Designing a nanobody against a Methanoculleus marisnigri thioesterase superfamily protein

How do you grip a surface of beta strands and loops where small alanines, serine and threonines lie among many carboxylates and a couple of arginines? Small side chains offer little to bury, and charged ones are costly to take out of water without a partner. That was the problem at this site on a thioesterase superfamily protein from Methanoculleus marisnigri.

Target sequence: MAIPSIDSTAANRHEILYRARYSQRLSRRTPNPLAYGRGRVDYIDELNRVGRDANPFFKLMGIELGEFGDGCASLTMEVRPDMLNGAGWLQGGVYVALADEAIALALYTLLSKDEKIATIDEHTSFIKGVNTGTIAATGRVIRKGRRVAFADGEVRSAADDTLLTRTSTSFAVIGK

Starting nanobody: EVQLVESGGGLVQAGGSLRLSCVASGIKKVIKYLAWYRQPPGNERDWVATILKEDTYYADSVKGRFTVSRDNAKNTLYLQMNSLEPEDTATYYCWDRIRSIWGQGTLVTVSS

Predicted structure:
Amino acid sequence: MAIPSIDSTAANRHEILYRARYSQRLSRRTPNPLAYGRGRVDYIDELNRVGRDANPFFKLMGIELGEFGDGCASLTMEVRPDMLNGAGWLQGGVYVALADEAIALALYTLLSKDEKIATIDEHTSFIKGVNTGTIAATGRVIRKGRRVAFADGEVRSAADDTLLTRTSTSFAVIGK
Amino acid sequence: EVQLVESGGGLVQAGGSLRLSCVASGIKKVIKYLAWYRQPPGNERDWVATILKEDTYYADSVKGRFTVSRDNAKNTLYLQMNSLEPEDTATYYCWDRIRSIWGQGTLVTVSS
Repeated sequence: MAIPSIDSTAANRHEILYRARYSQRLSRRTPNPLAYGRGRVDYIDELNRVGRDANPFFKLMGIELGEFGDGCASLTMEVRPDMLNGAGWLQGGVYVALADEAIALALYTLLSKDEKIATIDEHTSFIKGVNTGTIAATGRVIRKGRRVAFADGEVRSAADDTLLTRTSTSFAVIGK
Repeated sequence: EVQLVESGGGLVQAGGSLRLSCVASGIKKVIKYLAWYRQPPGNERDWVATILKEDTYYADSVKGRFTVSRDNAKNTLYLQMNSLEPEDTATYYCWDRIRSIWGQGTLVTVSS
């Protein structure tokens, strides 16, 4: 049995009749973020089903999915030349983005299906830079409460296990 | 609870070989991000080697002499150490990089 596609539904007919308001063609080609928030698509379930394709940011950045479960996660990526800053080092935001994704994934492994998270605070220490090679982020939940969660992450160079960044985070846990 | 137990250490003469094992227990899934570290007497822990998914990485001081391998069925990481030198004398640890769990270590002594 073929899996139905929401983007291929008869709803696409609406794009023909008006296309007048907000750019509906753009919405039809790109899944509506609010529709994802309304659908019962669990992030962990989707990651188990389709791997890194569950997260468009993973595709954008070239992030590869590692292990995840029990409040822990890992992600890897290759440092590309187009990610370097003007001084020739990996742009600082890239470390943060990779660590943030690993931390959030770690926390998602402990969330119930009706819980959501929003970052309250994220602090990163930049310890050493790289300009090439594979980097690996790890995320680990320190404590998950009913309303607040704390988690940490690191980014390391795979080539020599050098610690590149450390990240500490807190999250609001939102749900019923 | 995940635990790592190293074994296979001992006394060996320079030029000899040893194979260390790191057995993971308390977890059903294969651990894919593991590292070997060593701590020479009176010194800090030094990175030796890493396995990250299917890729392996080595410190310059051990390249060509040490080999990491993994037995997924036994959830065991190995460190094959060849052409051992007295400066390889250390307590060897395995480290689960994701869960931040260390084994208790196994002592390797290389005599000249």

Nothing was measured in a lab; every structure and outcome was a computer prediction. Numbering runs sequentially along each chain, without an antibody scheme. Each candidate was built on and compared with the running best, initially the starting nanobody, and mutated residues always belong to the binder.

1. R99F put a phenyl ring in place of CDR3 Arg99, which formed a salt bridge with target Glu67. The predicted loss was large, and the complex could not be modelled reliably. Removing the carboxylate's partner was a plausible cause.

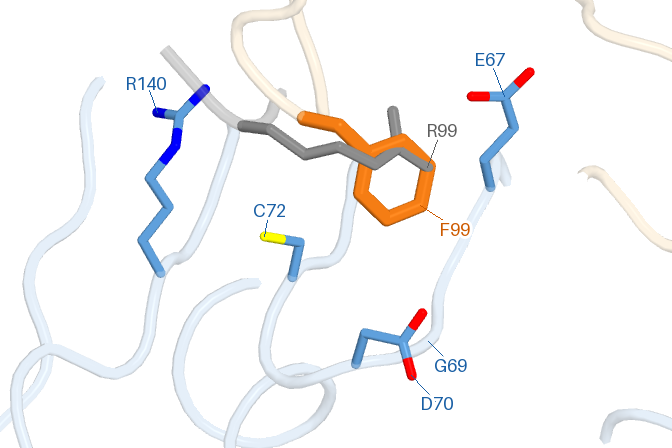
R99F near target Glu67, Cys72 and Arg140, with the old side chain gray, the new one orange and target residues blue. Dashes in these pictures mark polar contacts in a single prediction; the text counts only contacts that most of the models share.

2. Y33R and Y57M replaced CDR1 Tyr33, which lay against target Ala136 and Thr138, and CDR2 Tyr57, which covered target Ala158 and Ala159. Predicted binding was much weaker. No dependable binding mode emerged; lost aromatic packing may have mattered, but the two effects could not be separated.

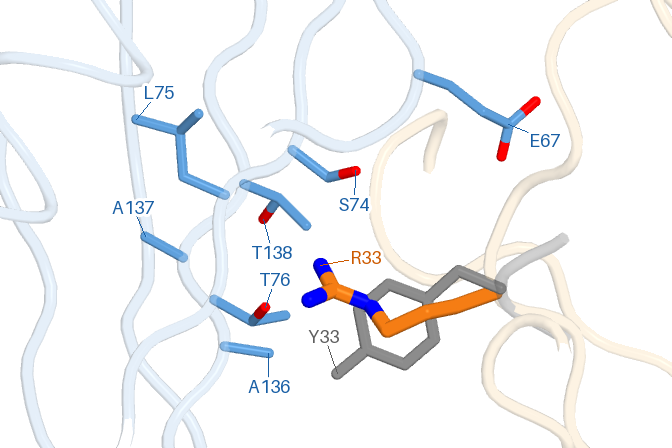
Y33R, overlaid on the earlier design's pose, near target Ser74, Ala136 and Thr138.

3. L52F enlarged CDR2 Leu52, which rested on target Thr76. Predicted affinity decreased sharply, and the nanobody's placement became uncertain. Since both residues are hydrophobic, the ring's size or shape was the likelier problem.

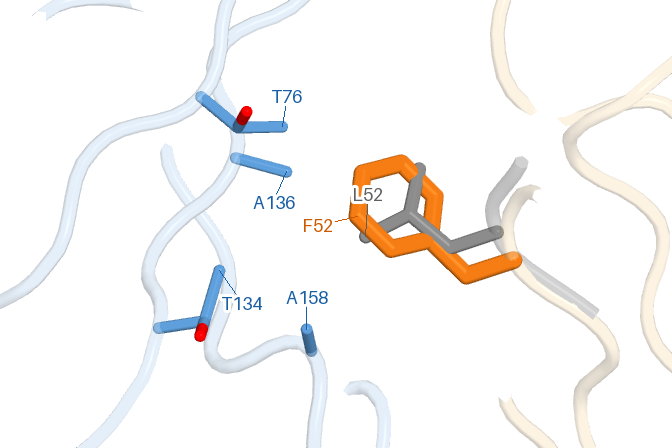
L52F beside target Thr76, Thr134, Ala136 and Ala158.

4. R99G removed the CDR3 side chain that paired with target Glu67. This was computed to be strongly unfavorable, leaving no trustworthy pose. The missing charge pair probably contributed, perhaps along with glycine's added flexibility.

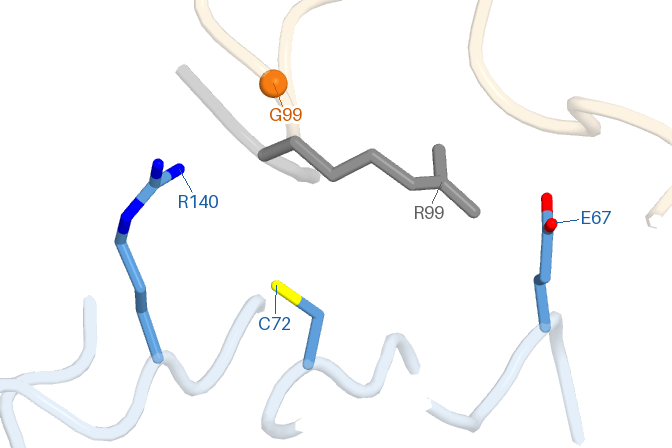
R99G with target Glu67, Cys72 and Arg140.

5. T50V and K53H altered CDR2, where Thr50 grazed target Asp161 and Lys53 hydrogen-bonded to the backbone of target Leu65. Predicted binding was reduced. Val50 only brushed target Ala158, while His53 sat against target Gly66. Trading a hydrogen bond for packing may have been costly, though neither mutation was tested alone.

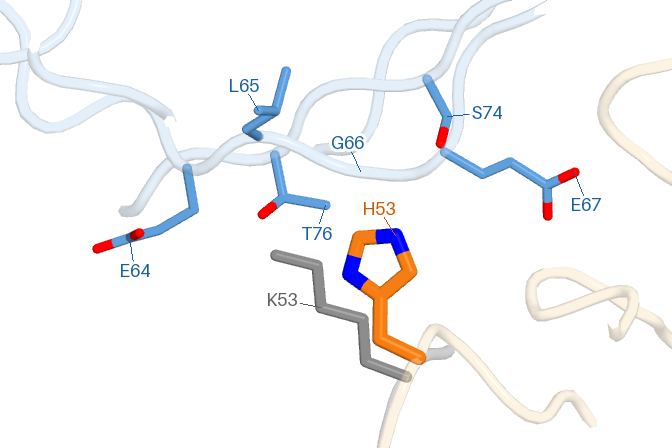
K53H near target Glu64, Leu65 and Gly66.

6. Y57V shortened the CDR2 residue over target Ala158 and Ala159. With it, R97Y replaced CDR3 Arg97, which bridged to target Glu154 and Asp161 and lay against target Arg156 despite their like charges. A large predicted loss followed, with no reliable structure. Lost salt bridges were a reasonable suspect, but valine could also have contributed.

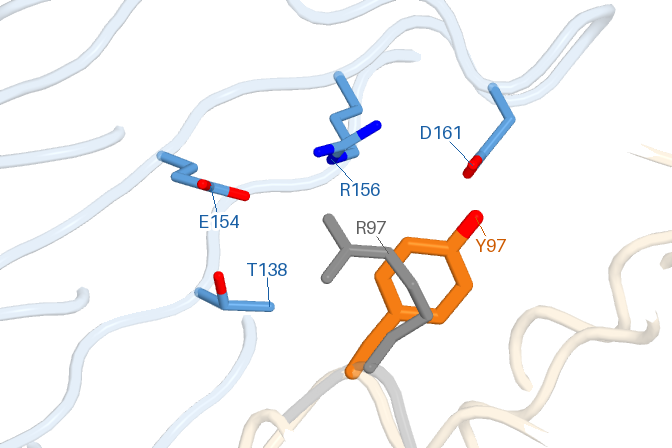
R97Y, superimposed on the earlier design's pose, among target Glu154, Arg156 and Asp161.

7. V30M and Y33S changed CDR1, where Val30 skimmed target Glu67 and Tyr33 covered target Ala136 and Thr138. Predicted binding was greatly reduced. Met30 remained peripheral, Ser33 made a backbone hydrogen bond to Glu67, and binder Arg97 lost its packing against target Arg156. The new bond apparently could not make up for the lost packing, although methionine's share was unknown.

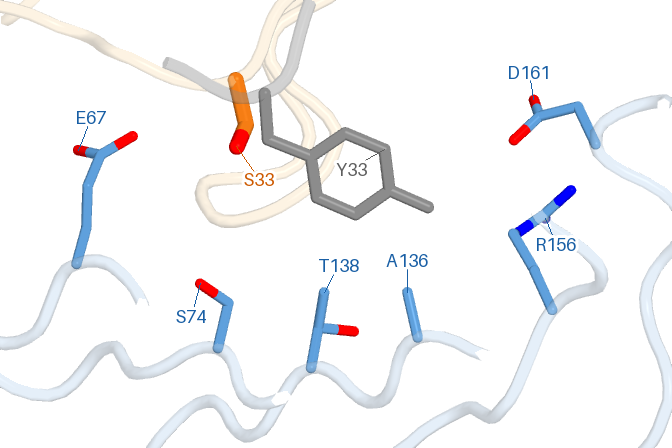
Y33S with target Glu67, Ala136, Thr138 and Arg156.

8. L52Q and K53W exchanged the CDR2 residues that touched target Thr76 and bonded to the target Leu65 backbone. The pair was computed to be highly unfavorable. Its contacts could not be assigned with confidence, but disturbing two adjacent interactions may have been too much.

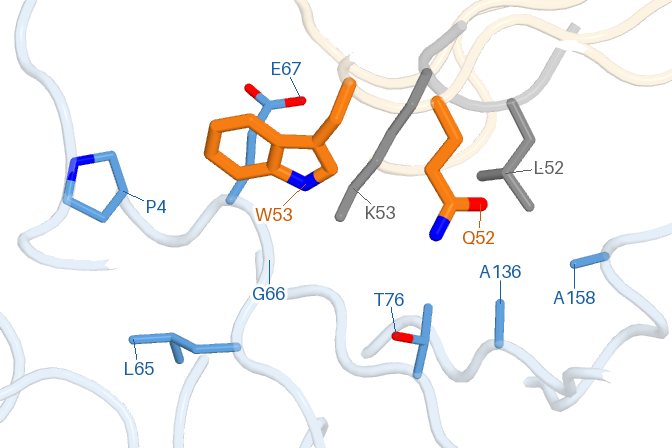
L52Q and K53W near target Leu65, Gly66 and Thr76.

9. Y57S removed the CDR2 ring lying on target Ala158 and Ala159. Predicted binding was essentially unchanged, and the mutation was not kept. Ser57 hydrogen-bonded to the Ala158 backbone, which may have offset the lost packing.

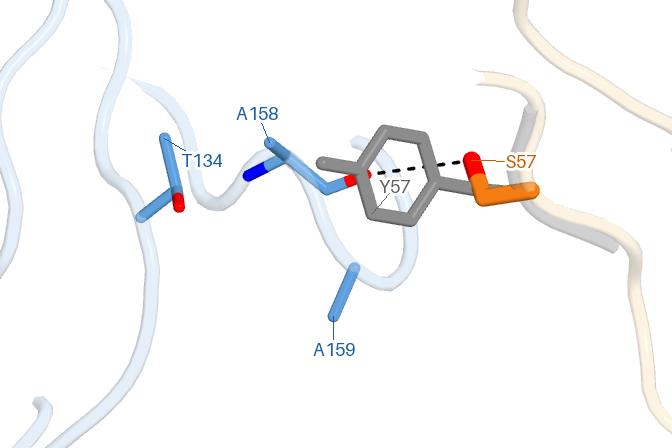
Y57S beside target Thr134, Ala158 and Ala159.

10. S100D introduced a carboxylate at CDR3 Ser100, which scarcely reached target Arg140. Predicted binding was improved, and this candidate became the running best. Asp100 also made only marginal contact in this model, so the likely benefit was attraction between opposite charges, which does not require tight packing.

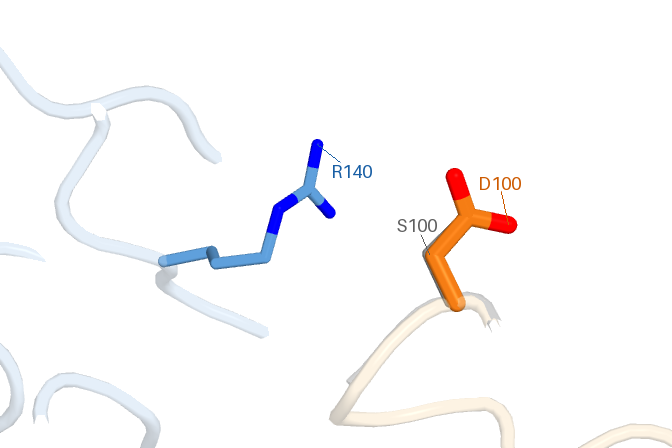
S100D and target Arg140.

11. I31A and Y58I, added to the S100D design, changed CDR1 Ile31 and CDR2 Tyr58, which lightly touched target Glu67 and Ala159, respectively. Predicted affinity stayed about level, and neither was carried forward. Ala31 still grazed Glu67 and Ile58 had no persistent target contact, suggesting that both positions contributed little.

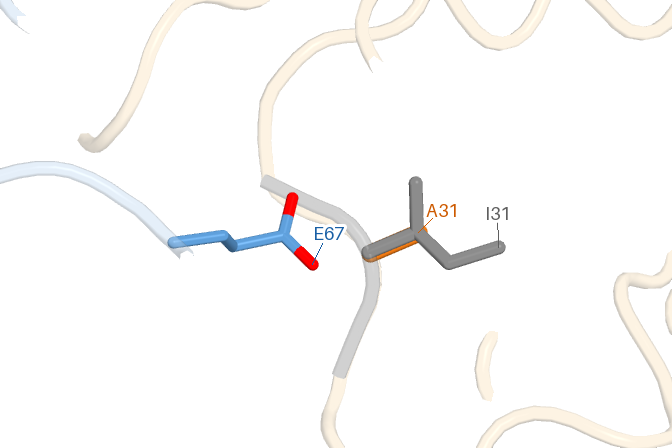
I31A next to target Glu67.

12. Y33K placed a flexible cation where the CDR1 ring met target Ala136 and Thr138. Predicted affinity decreased steeply, and no convincing complex was obtained. This single mutation isolated the importance of Tyr33, whose broad face probably suited those small, uncharged residues better than a charged chain.

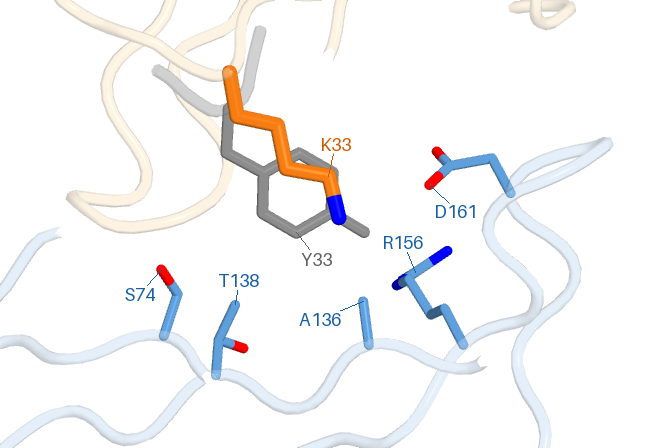
Y33K near target Ser74, Ala136 and Thr138.

13. K32T replaced CDR1 Lys32, whose backbone bonded to target Glu67, while I98V trimmed CDR3 Ile98, which contacted target Glu67, Cys72, Ala73 and Ser74. The result was a predicted gain, and both joined S100D in the running best. Thr32 kept the backbone bond and added another hydrogen bond and packing with Glu67; Val98 gave up only Ser74. A closer hold on Glu67 was a plausible explanation, though the gain belonged to the pair.

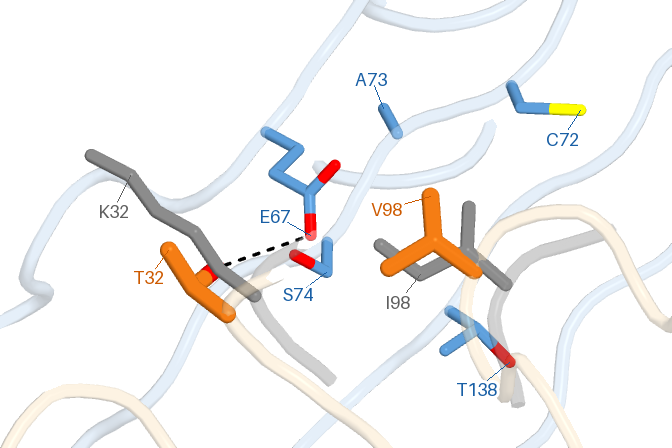
K32T and I98V with target Glu67, Cys72, Ala73 and Ser74.

14. R99K and D100F changed two CDR3 residues: Arg99 paired with target Glu67, and Asp100 by now packed against target Arg140 and formed a salt bridge with it. Predicted binding was weaker. Lys99 preserved its bridge, whereas Phe100 retained only packing. Binder Asp96 also came close to the like-charged Glu67, and framework Tyr37 lost packing on target Asp161. Losing the Arg140 charge pair may have hurt, but an effect of lysine could not be excluded.

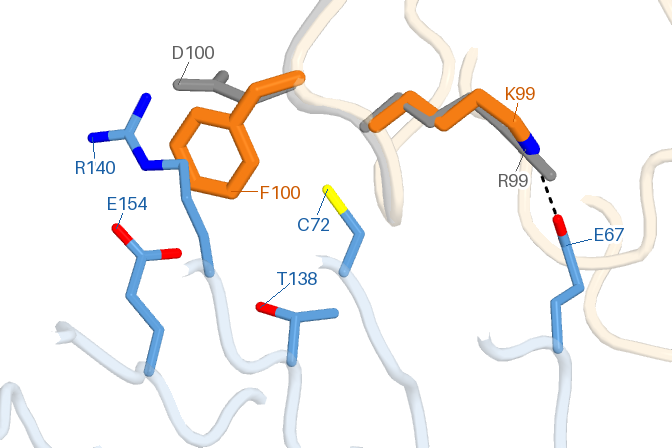
R99K and D100F near target Glu67, Cys72 and Arg140.

15. R99D reversed the charge of the CDR3 partner of target Glu67. Predicted affinity decreased. Binder Asp99 and Asp96 both lay near that carboxylate, suggesting repulsion. Binder Lys29 traded its bond to the target Phe68 backbone for contact with Glu67, while binder Thr32 and Tyr37 lost packing against target Glu67 and Asp161, respectively.

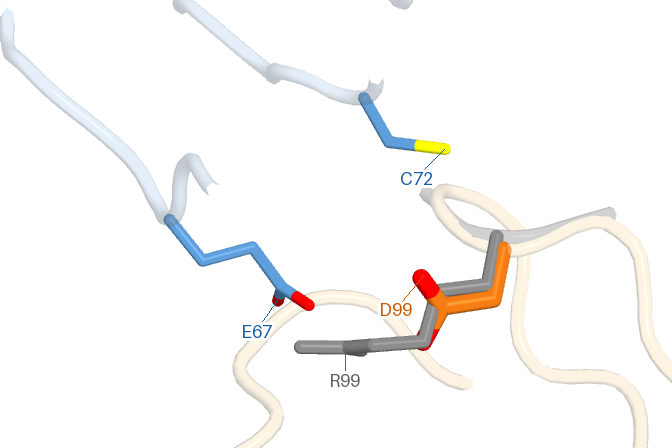
R99D beside target Glu67 and Cys72.

16. R99Y substituted a neutral phenol for the arginine bridging to target Glu67. It was computed to be unfavorable. Tyr99 settled against target Cys72, and binder Leu52 gained contact with target Ala136, but this packing seemingly did not replace the salt bridge.

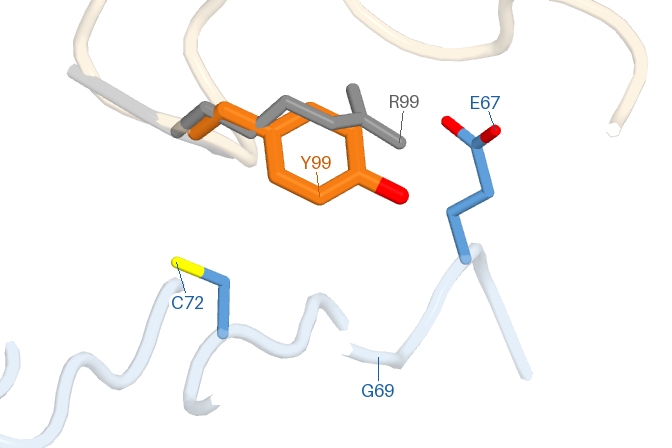
R99Y with target Glu67, Gly69 and Cys72.

The best design overall was candidate 13, carrying K32T, I98V and S100D. Its predicted binding was much stronger than the starting nanobody's, and its interface was modelled with confidence.

Final sequence: EVQLVESGGGLVQAGGSLRLSCVASGIKKVITYLAWYRQPPGNERDWVATILKEDTYYADSVKGRFTVSRDNAKNTLYLQMNSLEPEDTATYYCWDRVRDIWGQGTLVTVSS

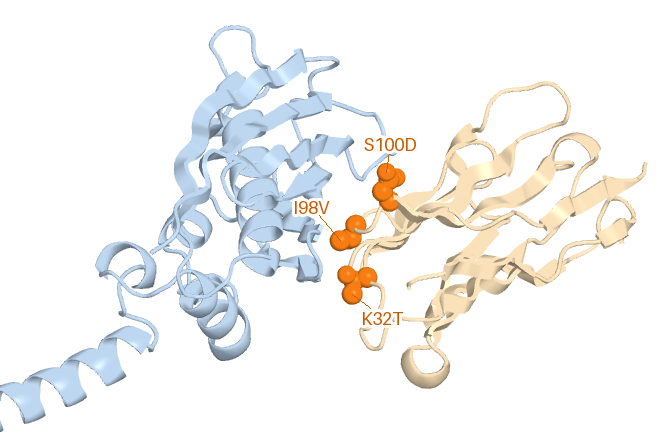
The final complex, with the target pale blue, the binder pale orange and the side chains changed by K32T, I98V and S100D as orange spheres.

What did this target want? The predictions favored matched charges in CDR3: Arg99 opposite target Glu67, Asp100 opposite target Arg140 and, on less direct evidence, Arg97 opposite target Glu154. They also favored the compact combination of Thr32 and Val98 around Glu67. Over the uncharged strand surface, they preferred binder Tyr33 on target Ala136 and Thr138, and binder Leu52 on target Thr76.

In the final model, binder Lys29 and Lys53 bonded to the target backbone, framework Tyr37 and Trp47 met the target loop around Asp161, and binder Trp95 lay against target Arg156. Of these binder residues, only Lys53 was varied. Binder position 57 accepted tyrosine or a hydrogen-bonding serine, and positions 31 and 58 tolerated smaller side chains.

The predictions argued against giving up the ring at binder position 33, enlarging 52 to phenylalanine, or putting a neutral or acidic residue at 99.